Engineer: The target is a response regulator receiver domain-containing protein from Desulfacinum, possibly just one domain of it. Its sequence is: MRWIYVVDDSPLFVNRVREVVDEFPDAALLGMSNNLKDAWMEIREWKPDIVVVDLQLGEESGLVLLHRIKKELPDMRVIMTTGSLFPQYRKQCLQAGADGFVSKGGDPAQELVQALRACMKG

The starting minibinder is: MSEVERIKRELRRAAENAKDRRDWYRRAKKIFYRARERAESGDPEYREAFRQARELIRELSPQ

Here is the predicted structure of the unmutated complex.
Amino acid sequence: MRWIYVVDDSPLFVNRVREVVDEFPDAALLGMSNNLKDAWMEIREWKPDIVVVDLQLGEESGLVLLHRIKKELPDMRVIMTTGSLFPQYRKQCLQAGADGFVSKGGDPAQELVQALRACMKG
Amino acid sequence: MSEVERIKRELRRAAENAKDRRDWYRRAKKIFYRARERAESGDPEYREAFRQARELIRELSPQ
Repeated sequence: MRWIYVVDDSPLFVNRVREVVDEFPDAALLGMSNNLKDAWMEIREWKPDIVVVDLQLGEESGLVLLHRIKKELPDMRVIMTTGSLFPQYRKQCLQAGADGFVSKGGDPAQELVQALRACMKG
Repeated sequence: MSEVERIKRELRRAAENAKDRRDWYRRAKKIFYRARERAESGDPEYREAFRQARELIRELSPQ
């Protein structure tokens, strides 16, 4: 069983992630939060295998969480998501150590399936 | 019987009755999501049962 945690302030996208995770027989949605403070607390307590993190959480940047996870919990996989159309964000996230990247503007369900499959190889 | 003991018994029975790996995960996820729902109240007993459920699922899962 792989445990997945979602950090996103869009209820519609969180529900999309839940629907994608439900297609994986050996994955389960461990929890969700809409801000970095609660996310960091829950991630440290529950130690999910994969975290799906929105690049923009209101006024906060998901890159802060990515950096912190890679420093303190290096075995944890991080998939970054964004609604932005600027292609430099993919490069920025991957250079920061993200294990996957999903654009909300394209086909986010298909991209999320692919990113999750890649993280679950192992 | 405590919530922790009840959840562990349910998971062990699910592992014993599962026909294959996919059936195990289906049964385990059903028990897990019920435990998560109960833990959302913040009650320490339900949160501990949720923690124990996750750990036992890890132990009972095929490699």

What site does it cover?

Analyst: A patch formed by the target's M1 and W3, the stretch from F24 to L30, and E45 to K47, offering both nonpolar side chains and exposed backbone. The binder meets it with its second and third helices. Every structure here is a prediction, and every effect on binding is a computed judgment of that modelled interface, not a measurement.

Engineer: Each step changes the incumbent, the best binder so far. What does F to L at position 32 do?

Analyst: It ranks about the same, so F stays. In helix 2, the binder's F32 lies against target W3, A28 and L30, while leucine reaches only W3. A smaller nonpolar side chain seems adequate in this starting design.

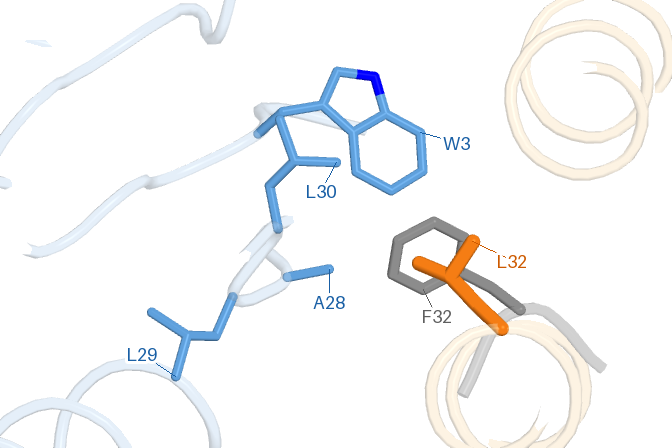
F to L at binder position 32 near target W3, A28, L29 and L30, with the old side chain gray, the new one orange and target residues blue. In every panel, a dashed line is a polar contact in that particular model; the description keeps to bonds found in a majority of the models.

Engineer: And R to M at position 22, with R to L at position 54?

Analyst: Predicted affinity is far higher, and this becomes the incumbent. In helix 2, M22 keeps the arginine's contact with target P25. In helix 3, L54 gives up hydrogen bonds to the backbone of target W46 and K47 but nestles among W3, L30 and W46. The binder's R58 takes over those bonds and also meets W3, while its F32 loses target A28 and its F50 loses L30. Leucine plausibly suits this greasy patch better than a charged residue, though the changes are not separated.

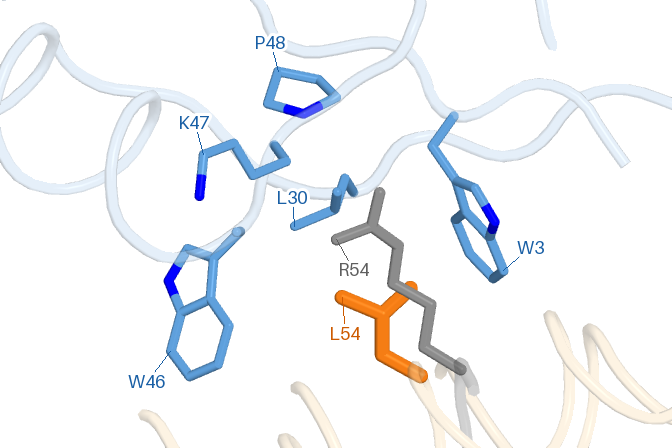
R to L at position 54, with target W3, L30, W46, K47 and P48.

Engineer: What about K to S at position 29 and R to N at position 47?

Analyst: That pair ranks far worse and is dropped; the model cannot place the binder reliably. The binder's K29, in helix 2, touches target M1 and A28 and hydrogen-bonds to the backbone of F24, P25 and A27. Its R47, in helix 3, has no consistent partner in the incumbent. I suspect serine is too short to reach that backbone, but either change could contribute.

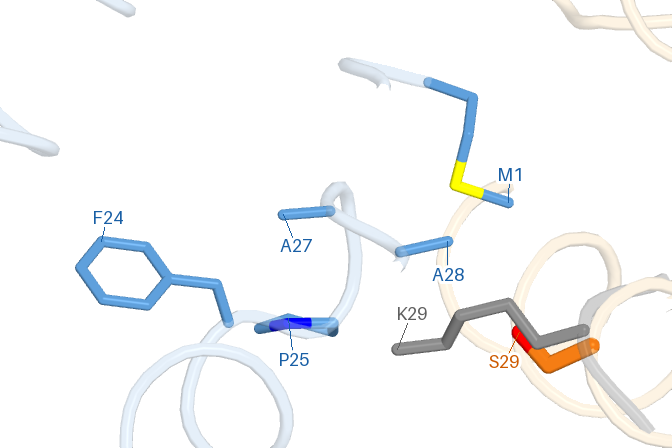
K to S at position 29, with the variant laid onto the earlier pose beside target M1, F24, P25, A27 and A28.

Engineer: Take K to I at position 29 with L to W at position 54.

Analyst: The calculation strongly disfavors it and finds no dependable binding mode, so the incumbent stands. Isoleucine has no amino group to offer the target backbone, and tryptophan may crowd the space leucine fills among target W3, L30 and W46. Either could be responsible.

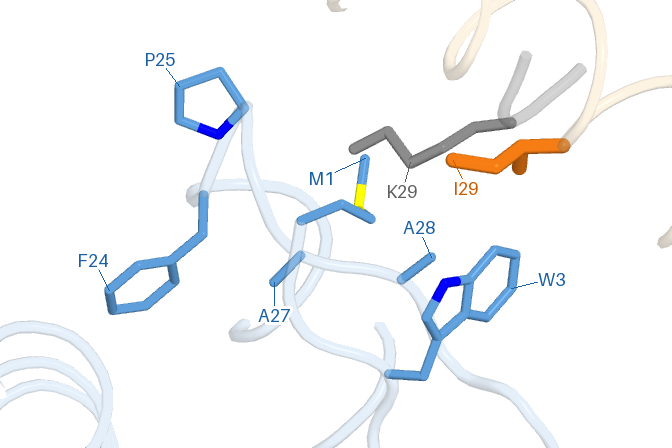
K to I at position 29, with target M1, W3, F24, P25, A27 and A28.

Engineer: How does F to Y at position 32 fare?

Analyst: It ranks far lower, and F is retained. Tyrosine keeps the contacts with target W3 and L30 and even adds a hydrogen bond to the L30 backbone, so the contacts alone don't explain the drop. Perhaps burying a hydroxyl here costs more than that bond repays.

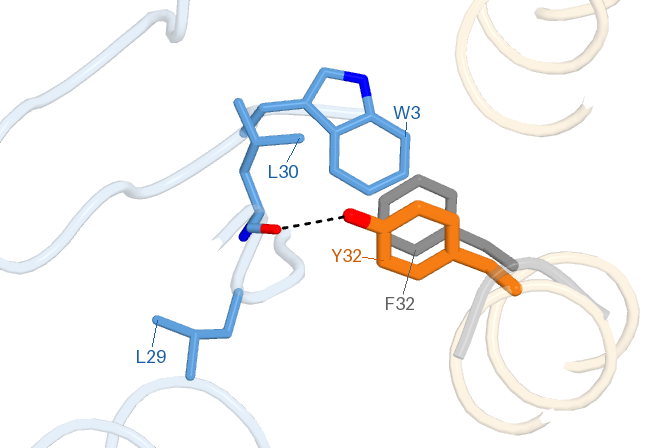
F to Y at position 32, with target W3, L29 and L30.

Engineer: What comes of V to A at position 4 and S to D at position 61?

Analyst: Together they are predicted to stabilize the complex, and both carry forward. Position 4, in helix 1, is off the interface either way. In the binder's closing loop, S61 only grazes target M1, whereas D61 hydrogen-bonds to its backbone. The binder's L54 meanwhile loses target L30. A carboxylate suits the amino end of a chain, making D61 the likelier cause, but A4 may contribute.

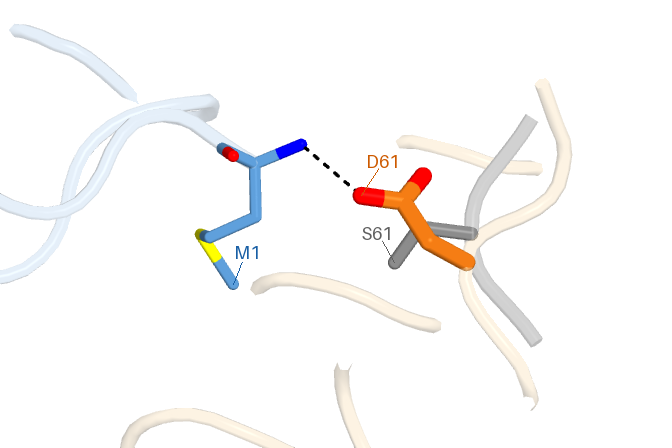
S to D at position 61, with target M1.

Engineer: And W to F at position 24?

Analyst: It ranks better and becomes the incumbent. Neither ring, in helix 2, makes lasting contact with the target, but the binder's L54 regains target L30. The effect looks indirect, perhaps because the smaller ring lets the binder's helices settle differently.

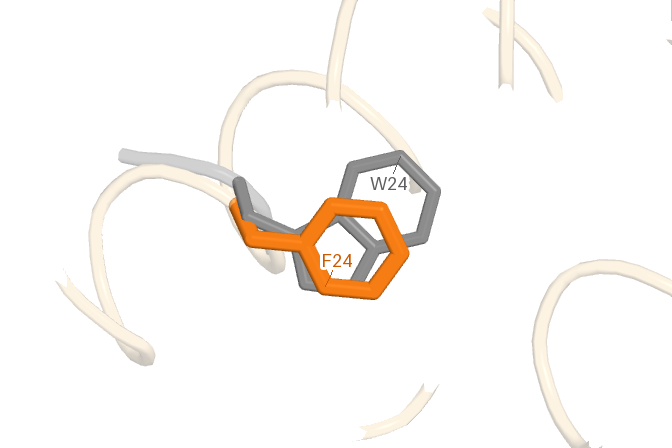
W to F at position 24, with no target residue close enough to draw.

Engineer: What does R to E at position 36 do?

Analyst: Predicted affinity is lower, so R stays. The binder's R36, in helix 2, hydrogen-bonds to the backbone of target L29. Glutamate trades that for a salt bridge with target R18. A carboxylate may sit poorly near backbone carbonyl oxygens, at a cost the salt bridge doesn't cover.

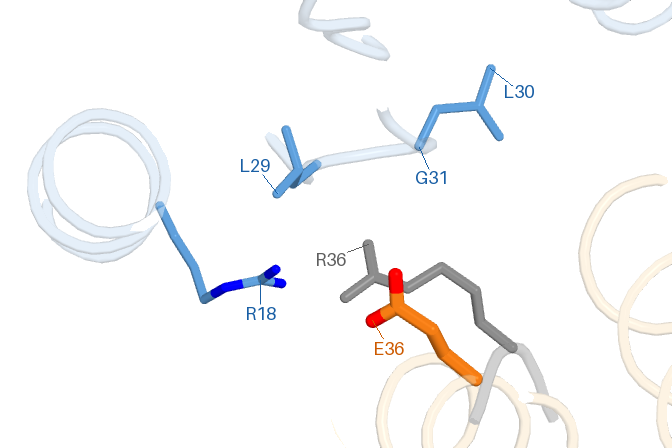
R to E at position 36, with target R18, L29, L30 and G31.

Engineer: What about F to T at position 32?

Analyst: This is predicted to destabilize the complex greatly and is discarded. The binder's placement becomes uncertain. Threonine is short and partly polar, so it probably cannot cover target W3 and L30 as phenylalanine does, or even W3 alone as leucine does.

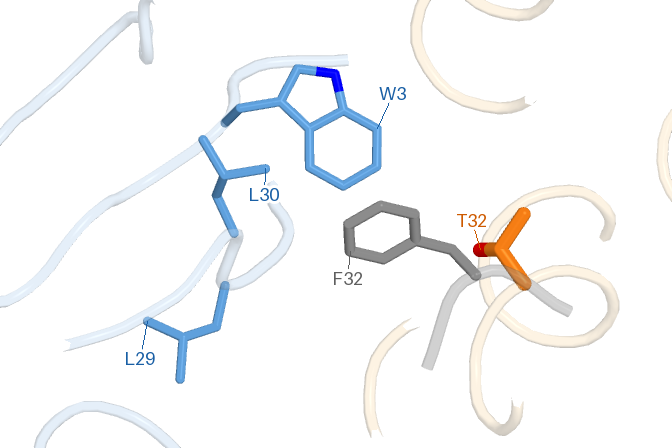
F to T at position 32, with target W3, L29 and L30.

Engineer: How about N to D at position 17?

Analyst: The ranking is essentially unchanged, and N stays. Neither side chain engages the target from this spot in helix 1, which may be why the added charge matters little.

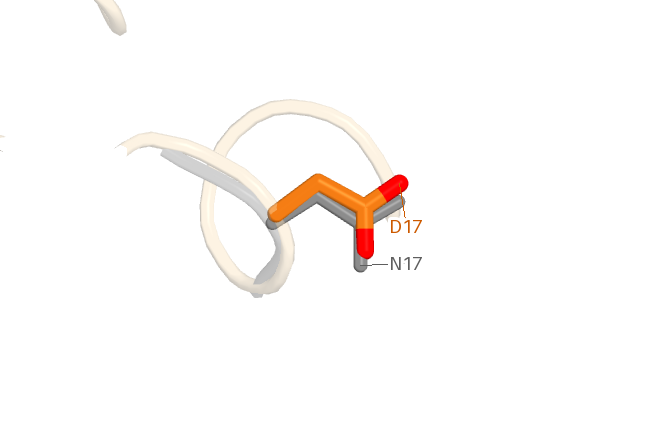
N to D at position 17, with no target residue within drawing range.

Engineer: Take K to L at position 29 with D to W at position 61.

Analyst: It ranks far worse and is set aside, with no trustworthy arrangement of the complex. Leucine cannot make lysine's bonds to the backbone of target F24, P25 and A27, and tryptophan removes the carboxylate that bonds to target M1. Both losses could matter.

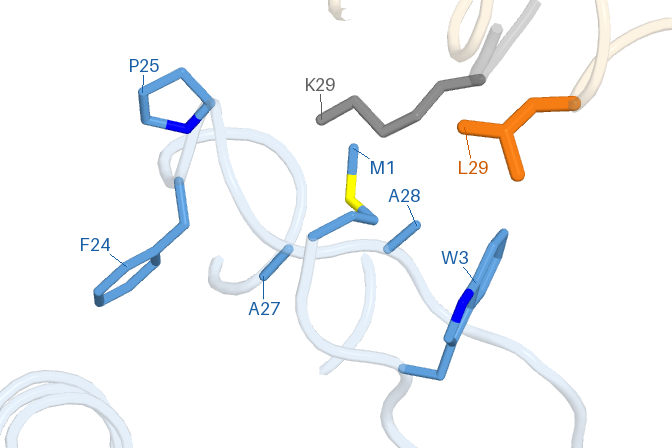
K to L at position 29, with target M1, W3, F24, P25, A27 and A28.

Engineer: And R to A at position 38?

Analyst: The calculation is about indifferent, so the incumbent stands. Although position 38 is in helix 2, neither residue holds onto the target, and alanine generally fits a helix well.

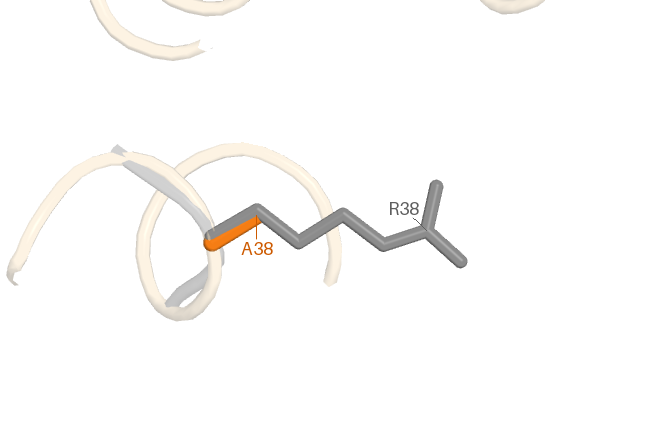
R to A at position 38, with no target residue near enough to show.

Engineer: What happens with Y to H at position 25 and L to S at position 54?

Analyst: Predicted affinity is far lower, and neither is kept. The model settles on no convincing complex. The binder's Y25, in helix 2, rests against target M1, P25 and D26 and hydrogen-bonds to the M1 backbone. Histidine is shorter, and serine would leave target W3, L30 and W46 poorly covered, so both are suspects.

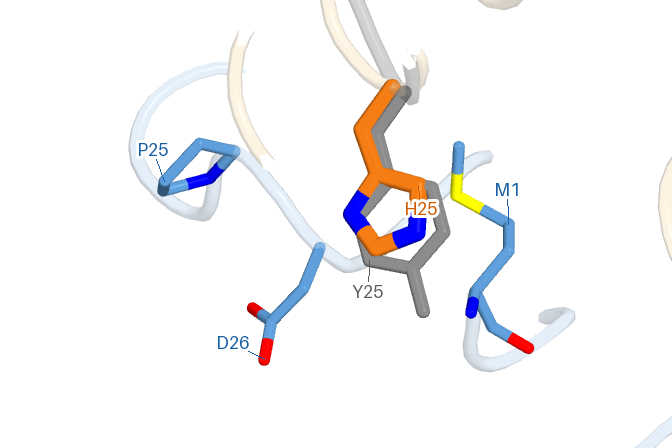
Y to H at position 25, with target M1, P25 and D26.

Engineer: And Y to H at position 25 with F to W at position 32?

Analyst: This ranks far lower and is dropped. H25 still meets target M1 and D26 but loses P25 and the bond to M1. W32 keeps target W3 and L30 and adds a bond to the L29 backbone. The binder's M22 loses target D26, and its K29 loses the bond to P25 while gaining contact with A27. A looser hold on that loop may be the cause, or the bulkier ring at 32 may be.

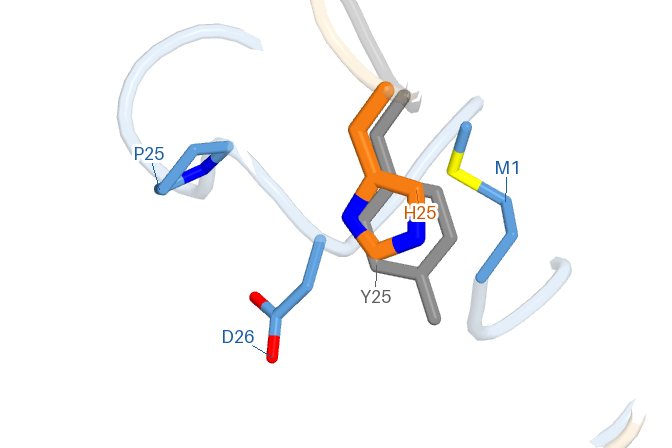
Y to H at position 25, shown beside target M1, P25 and D26.

Engineer: What about K to Q at position 29 and F to V at position 50?

Analyst: They rank about level with the incumbent, which stays. The binder shifts: Q29 leaves lysine's partners and hydrogen-bonds to target D22 and the backbone of L29, which it also touches. In helix 3, V50 meets target W46 as phenylalanine does. The binder's R26 gains bonds to the backbone of target V21 and D22. Its Y25 gains target W3 but loses D26 and the bond to M1, and its M22 also loses D26. The new contacts seem to offset the losses, so lysine is not the only workable residue at 29.

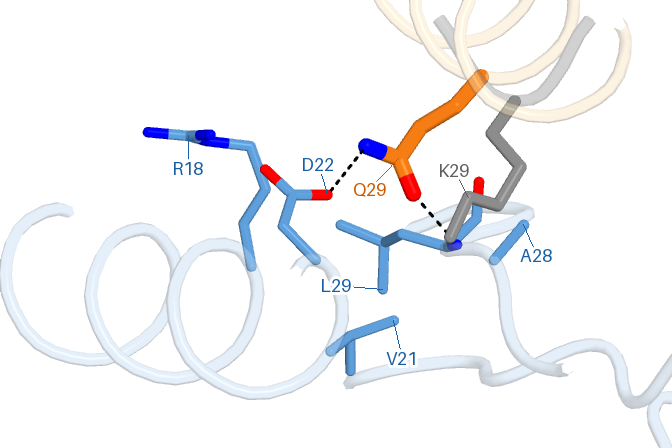
K to Q at position 29, with the old binder laid onto the new pose beside target R18, V21, D22, A28 and L29.

Engineer: How do L to H at position 54 and I to H at position 57 fare?

Analyst: They are strongly disfavored by the calculation and not kept. The binder docks differently. In helix 3, L54 covers target W3, L30 and W46, and I57 leans on W3. H54 instead meets target A28, and H57 merely brushes L29 and L30. Polar rings are presumably poor substitutes on the nonpolar surface around W3.

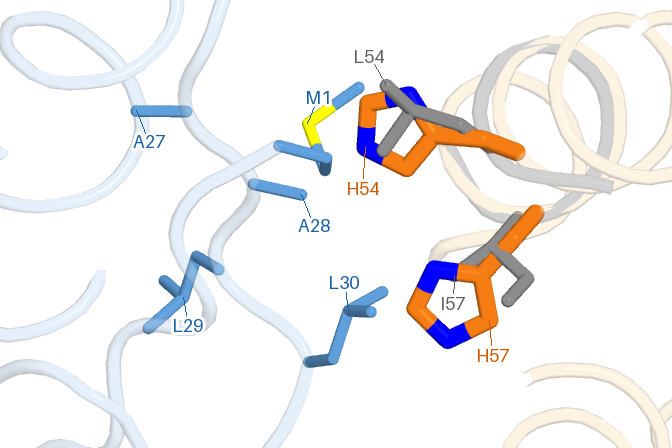
L to H at position 54 and I to H at position 57, with the old binder laid onto the new pose beside target M1, A27, A28, L29 and L30.

Engineer: And M to R at position 22 with F to W at position 24?

Analyst: Restoring those starting residues ranks worse, so M and F remain. The binder's M22 touches target P25 and D26, while arginine reaches only P25. Position 24 stays off the interface, and the binder's D61 gains some contact with target M1. Since F at 24 is favored on its own, undoing it could explain the drop without any role for 22.

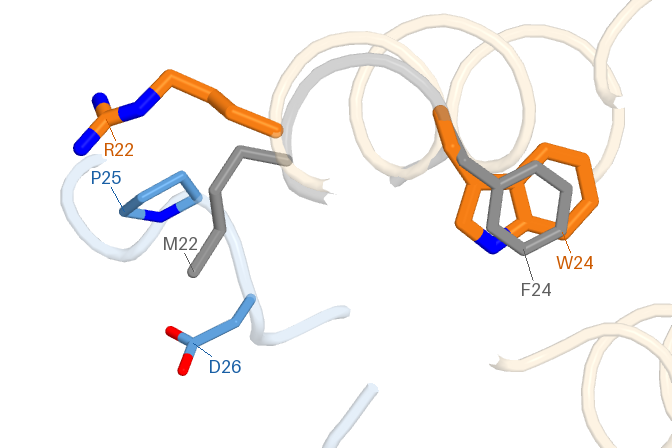
M to R at position 22 and F to W at position 24, with target P25 and D26.

Engineer: What does R to A at position 36 do?

Analyst: Predicted affinity hardly moves, and R stays. Alanine loses the bond to the backbone of target L29 and makes no replacement. That bond therefore seems dispensable, which suggests glutamate's penalty comes from what it introduces, probably its negative charge.

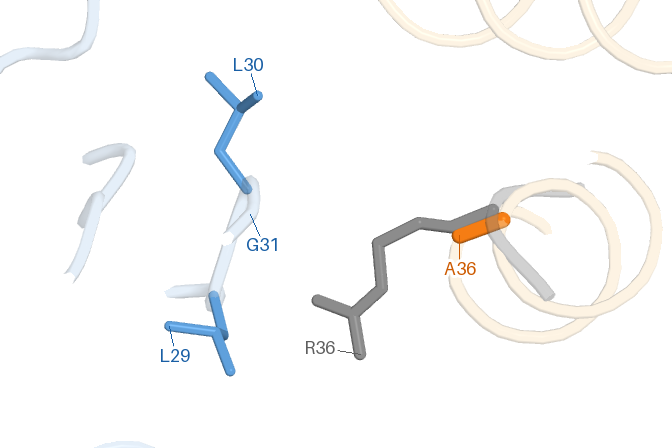
R to A at position 36, with target L29, L30 and G31.

Engineer: Which design comes out best overall?

Analyst: The one carrying A4, M22, F24, L54 and D61. It ranks far better than the start, with a confidently predicted interface. Its sequence is: MSEAERIKRELRRAAENAKDRMDFYRRAKKIFYRARERAESGDPEYREAFRQALELIRELDPQ

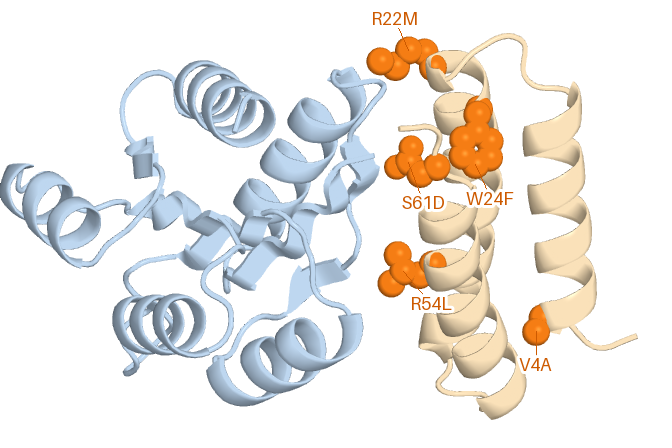
The final complex, with the target pale blue, the binder pale orange and side chains that differ from the start as orange spheres.

Engineer: So what does this target want from a binder?

Analyst: The predictions favor nonpolar cover for target W3, L30 and W46, supplied by the binder's F32, L54 and I57, with F50 alongside. Position 32 is best served by a medium-sized, purely nonpolar side chain: leucine is tolerated in the starting design, while tyrosine and threonine rank far lower in later ones.

Around that patch, they favor side chains that reach exposed target backbone: the binder's Y25 and D61 to M1, K29 to F24, P25 and A27, and R58 to W46 and K47. The binder's M22 rests on target P25 and D26, and its Y33 bonds to the L29 backbone. Position 29 seems to need a long hydrogen-bond donor, with glutamine workable in a shifted pose alongside V50. Off the interface, F is favored over W at 24.

The calculation argues against glutamate at 36 and, on the evidence of paired changes only, against short or nonpolar residues at 29, histidine at 25 or 57, and polar or oversized residues at 54. A new hydrogen bond or salt bridge is not in itself enough to raise predicted affinity.